Interviewer: The nanobody covers a patch of strands, loops and helices on a bacterial Type IIS restriction enzyme, where lysines lie among aromatic and aliphatic side chains. Numbering runs sequentially along each chain.

Target: MLETDFSPCHTEPLGEVSKAESNKDISLTKLAQYDKNHNIEWKSFKCEKLFSVKSNPQLNKDSFSFSENAPYPYFTRTCLNNGIAGYVEYLDEEHKIKGESIAVGMLGMQFFYMQKDFYAGQFTKTLYPKFSGLNTTIAQFFIAWLNKNQRIFQGVLVRDFEKTFNETEILLPVLDSHNIDFDFIESFIKAIQKECIKSVVLWQEREREAYKKVVKQ

Starting nanobody: QVQLQESGGGLVAAGGSLRLSCAASGNISSINVMGWYRQAPGKERELVASIYSQGATDYADSVKGRFTISRDNAKNTVYLAMASLKPEDTAVYYCAAVDKERSVGGLENPEYIDYWGQGTQVTVSS

Co-folded model of the target and the binder:
């Protein structure tokens, strides 16, 4: 149900569907309901066991050649377009950042999945996974959790972000004490995405019907 | 199977530097993490450094700032650059690898390590 595109700059849902107004509560409820049907074991992990936090080798946008067909995303702290301010040509290997990672802007504490290798602007960091197989779907689980808990990170000094992140704990579904159940995570996220799409369609239909009533005499 | 071949050990004076190599061969496509353990005489093995397939690294506190782990994917080789060596770094250094997709914890629990090298001696003279 919950859409993968939570209002990126706002932590709250935009929907006017009454059931959707409790998206934070709904996602916990949906996880509990989904878990009940699958008999899943859960274990707590420190984030330092899951990701390595690195400061990005950052450059101002003036250092890059932007074009619509350029191959590398340029990540900044923008809340729109998954943090991507545009696309740039190859610059060098020193400043290129490995994709299949999670990028974060240090001013807004907004987290985004970067599928491809990329370049980055000021005040950004990257979380590198300490496990194989991070993909867009699995990343959405972690990003949803991180964005839901962004107050933890916003409440500390920027220089203390890494320490605070490393010590923060997340509950994950497991196959055993050392193996995360990524199949469950993927299934859960896909189920949520279907419900979010359905809710958006219903909202659009209500808006269209309301408009038709206003234009008719 | 995976085989791990260490090299680069030896005798070095305190304050000196040494670089260890661990070449991996065999069916290595599923190796998630590689790294180094060490064992000093009369002591238990301890984790020194780890490197993950995506490039993340971890270090023991006792070697942070002095040791650097790196990986050459083309050669399937992991390196441990050791600088500012101290007599307490004297040990047999073992390469280790974990052959589990999506596993968490890496090299931290030696019971889950799938492959070990034969070890290479590092001796730091005072």

How do they meet?

Designer: The binder's CDR2 lies against target Tyr128, Pro129 and Lys130, while CDR3 reaches Lys49 and the stretch from His178 to Asp183. All structures and outcomes here are computed, not measured. Each step mutates the parent, the best design so far.

Interviewer: First come T57L and S103Y. In CDR2, Thr57 grazes target Ser52 and Lys54; in CDR3, Ser103 brushes target Lys130, Phe131, His178 and Asn179. Keep, cut or indifferent?

Designer: Keep; predicted binding improves, making this the parent. Leu57 remains peripheral, while Tyr103 rests against target His178. That ring contact may help, but neither mutation is tested alone.

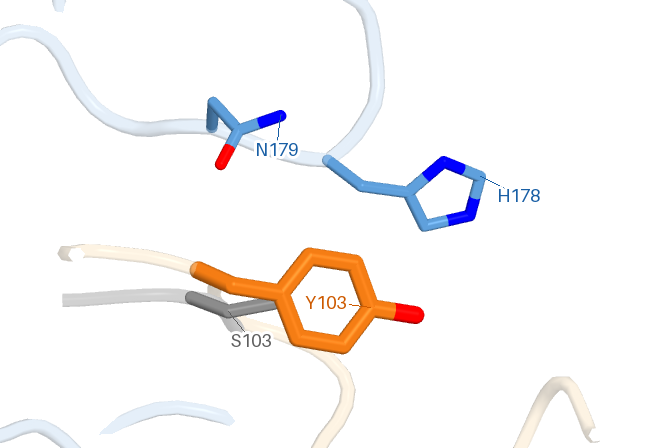
S103Y beside target His178 and Asn179, with the old side chain gray, the new one orange and target residues blue. Throughout, dashed lines are the polar contacts of just the one model drawn; some don't hold up in repeat predictions, and the text doesn't count them.

Interviewer: In CDR2, Asp58 forms a salt bridge with target Lys130. What is expected of D58Y?

Designer: Binding is likely much impaired, and no reliable pose emerges. Tyrosine removes the negative charge and adds bulk, and either could upset the fit.

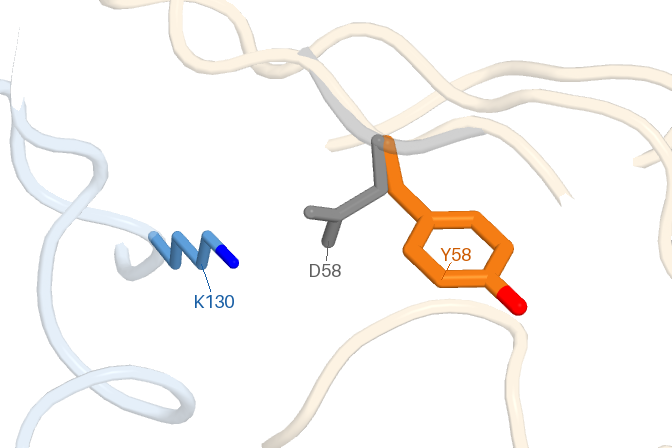
D58Y overlaid on the parent's pose, beside target Lys130.

Interviewer: Binder Gln54 hydrogen-bonds to target Glu100 and leans on Pro129, and Tyr103 meets target His178. Do Q54D and Y103G improve or worsen binding?

Designer: They worsen predicted binding sharply, leaving the pose uncertain. Aspartate might repel target Glu100, and glycine gives up the ring contact, but their effects can't be separated.

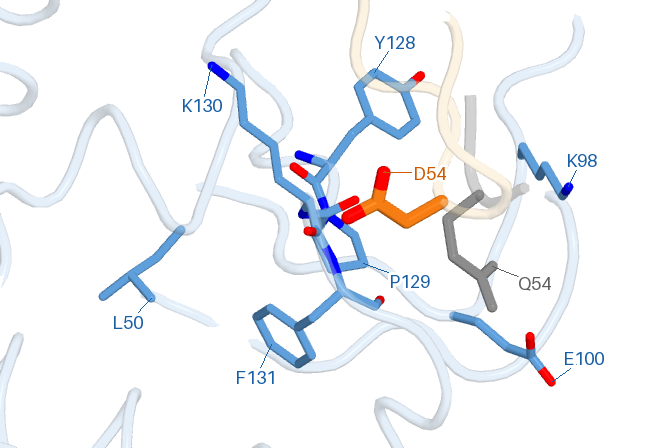
Q54D overlaid on the parent's pose, near target Glu100, Pro129 and Lys130.

Interviewer: How does Q54S fare, replacing that same glutamine against target Glu100 and Pro129?

Designer: It is predicted to fare better and becomes the parent. Ser54 still lies against target Pro129 and now hydrogen-bonds to its backbone. A short, neutral polar side chain seems to suit this spot.

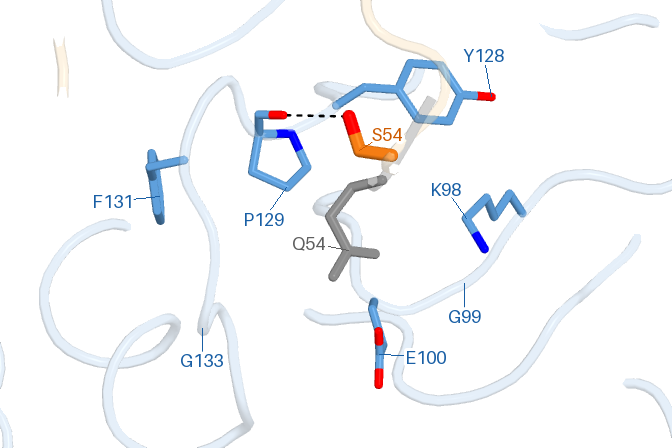
Q54S near target Glu100, Tyr128 and Pro129.

Interviewer: Ser53, in CDR2, only skims target Lys98. Does S53E bind less well than the parent?

Designer: Yes, less well in the prediction, so serine stays. Glu53 is equally marginal and makes no salt bridge. The contacts don't explain the drop.

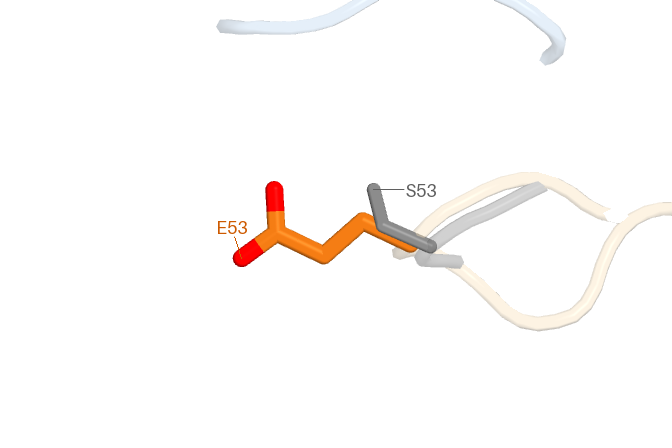
S53E, with no target residue close enough to draw.

Interviewer: Binder Ala56 sits against target Tyr128. Val104, in CDR3, nestles against target Phe45, Leu50 and Ile180, with a backbone hydrogen bond to His178. Do A56E and V104N keep, gain or lose binding?

Designer: They likely lose a great deal. Yet Glu56 hydrogen-bonds to target Ser52 and pairs with Lys54, while Asn104 bonds to the backbone of target His178 and Ile180. Putting an amide in a greasy pocket may cost more than those bonds repay, though either mutation could be responsible.

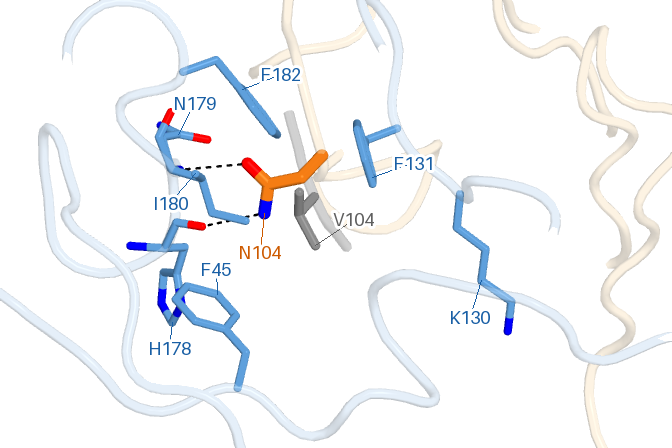
V104N among target Phe45, Phe131, His178, Ile180 and Phe182.

Interviewer: Asn32, in CDR1, touches target Ser132, and Ala56 adjoins target Tyr128. What's your call on N32S with A56M?

Designer: Cut; computed binding is far worse, with no trustworthy pose. Methionine may crowd the target's strand, or serine may be too short to preserve the CDR1 contact.

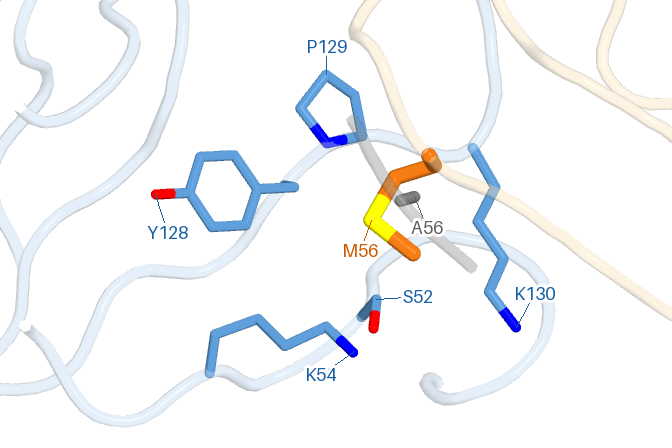
A56M near target Ser52, Lys54, Tyr128 and Lys130.

Interviewer: Arg102, in CDR3, lies on target Phe182 and forms a salt bridge with Asp183. Give me the expected outcome of R102S.

Designer: Likely comparable, so the parent stands. Ser102 hydrogen-bonds to target Asn179 and makes a backbone bond with Ile180, and the backbone of binder Tyr103 also bonds to target Asn179. These may offset the lost arginine contacts.

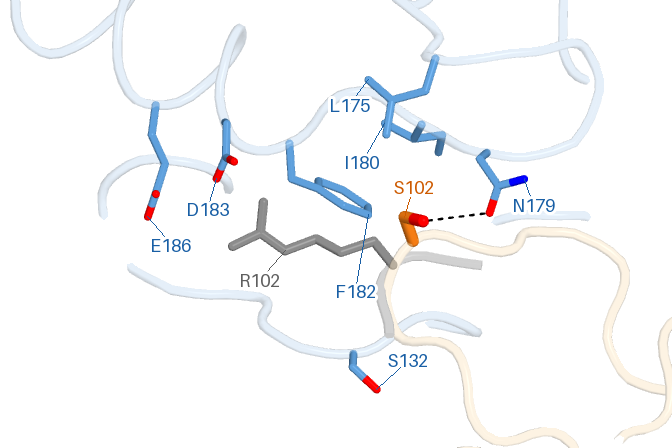
R102S near target Asn179, Ile180, Phe182 and Asp183.

Interviewer: With Arg102 on target Phe182 and Asp183, and Tyr103 on target His178, do R102N and Y103D help or hurt?

Designer: They hurt predicted binding. Asn102 keeps contact with target Phe182 but loses the salt bridge, and Asp103 hardly reaches the target. Since serine can replace the arginine, I suspect the change at 103, though asparagine isn't tested alone.

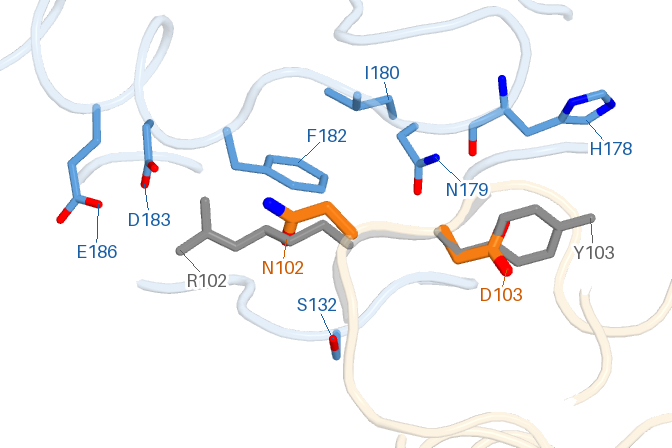
R102N and Y103D near target His178, Phe182 and Asp183.

Interviewer: Back to binder Ser53, at the fringe of target Lys98. How does S53I compare?

Designer: About equally in the model, and it isn't adopted. Ile53 scarcely meets the target, which may explain the tolerance. Binder Val104 loses touch with target Phe45 at no evident cost.

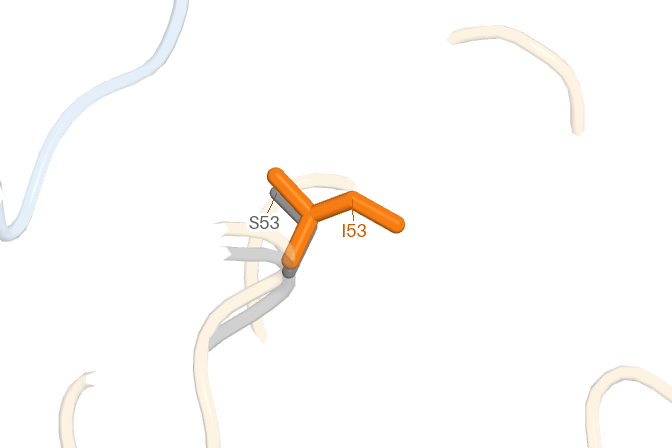
S53I, with no target residue near enough to show.

Interviewer: Does S53D, replacing the same lightly touching serine, weaken binding?

Designer: Yes, it is predicted weaker and is dropped, even though binder Gly55 and Leu57 gain contacts with target Lys54. Asp53 itself only grazes target Lys98. Both acids do worse here while isoleucine is neutral, suggesting that negative charge is unwelcome, for reasons the contacts don't reveal.

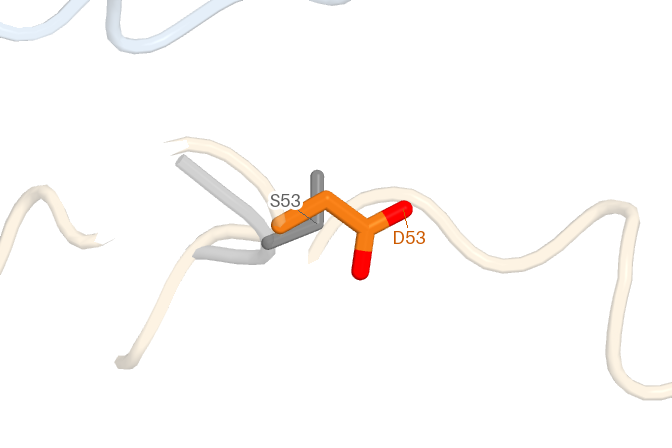
S53D, with no target residue within drawing range.

Interviewer: In CDR2, Tyr52 lies against target Lys130, and Ser54 bonds to the backbone of target Pro129. Should Y52W with S54T gain, lose or hold binding?

Designer: They likely gain, giving a new parent. Trp52 stays on target Lys130 and adds a hydrogen bond to its backbone, plausibly through the indole NH. Thr54 preserves serine's contacts. Binder Asn32 and Leu57 gain hydrogen bonds with target Ser132 and Ser52, respectively, and Arg102 pairs with target Glu186. Meanwhile, binder Tyr103 and Val104 lose their hold on target His178. The interface seems to resettle, and neither mutation earns sole credit.

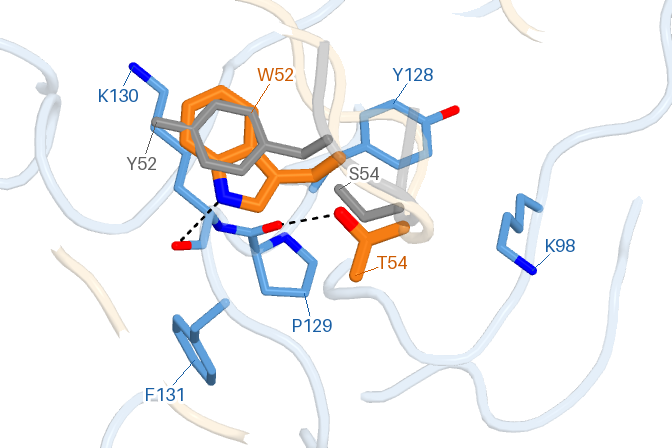
Y52W and S54T near target Tyr128, Pro129 and Lys130.

Interviewer: Binder Asn32 now touches target Ser132 and hydrogen-bonds to its backbone. Keep or cut N32D?

Designer: Cut; predicted binding falls steeply. Asp32 still bonds to target Ser132, but the backbone bond is gone, and binder Arg102 loses bonds to target Ser132 and Glu186. Asparagine's amide can donate a hydrogen bond whereas aspartate's carboxylate cannot, which may be the reason.

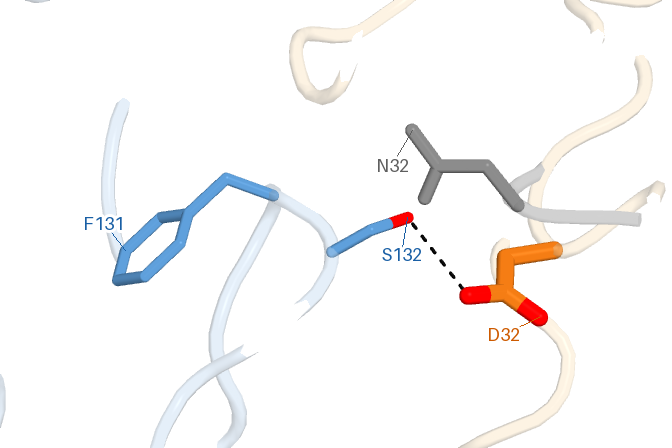
N32D beside target Phe131 and Ser132.

Interviewer: Binder Ala56 contacts target Tyr128 and Lys130, while Glu101, in CDR3, brushes target Ser132 and Gly133. What is the forecast for A56D with E101D?

Designer: Likely severely impaired, so the parent remains. Asp56 forms salt bridges with target Lys54 and Lys130, and Asp101 makes a backbone bond with target Ser132. But binder Asn32, Trp52 and Thr54 all lose their hydrogen bonds to the target's backbone. The new charge pairs may pull the binder out of register, although neither mutation is isolated.

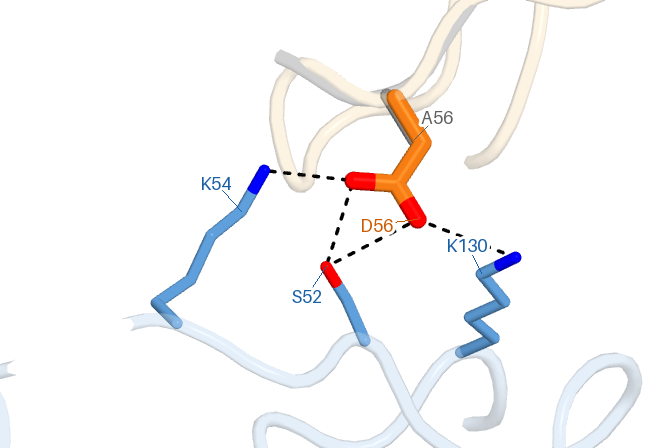
A56D near target Ser52, Lys54 and Lys130, with the parent overlaid on the new pose.

Interviewer: Which design comes out best overall?

Designer: The one carrying Y52W, Q54T, T57L and S103Y. It has a confidently modelled interface and is predicted to bind far better than the start.

Final nanobody: QVQLQESGGGLVAAGGSLRLSCAASGNISSINVMGWYRQAPGKERELVASIWSTGALDYADSVKGRFTISRDNAKNTVYLAMASLKPEDTAVYYCAAVDKERYVGGLENPEYIDYWGQGTQVTVSS

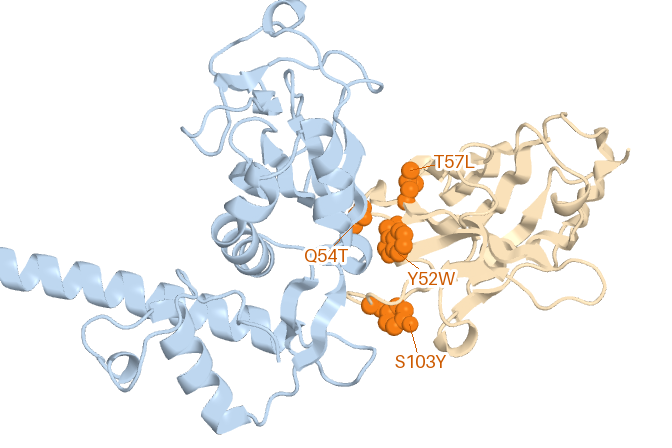
The final complex, with the target pale blue, the binder pale orange and side chains differing from the start as orange spheres.

Interviewer: What does this target want from a binder?

Designer: The predictions favor hydrogen bonds to the target's backbone at Pro129, Lys130 and Ser132, supplied by a small hydroxyl side chain at binder position 54, tryptophan at 52 and asparagine at 32. They favor Asp58 opposite target Lys130, and the best design retains Glu108 opposite target Lys49.

Evidence from paired mutations is less certain, but points to a small residue at binder position 56, tyrosine at 103, and a hydrophobic one at 104, against target Leu50, Phe131, Ile180 and Phe182. Position 102 accepts arginine or serine.

The predictions argue against acids at binder positions 32 and 53, and tentatively at 54, 56 and 103. A new salt bridge appears to be a poor trade when existing backbone hydrogen bonds are lost.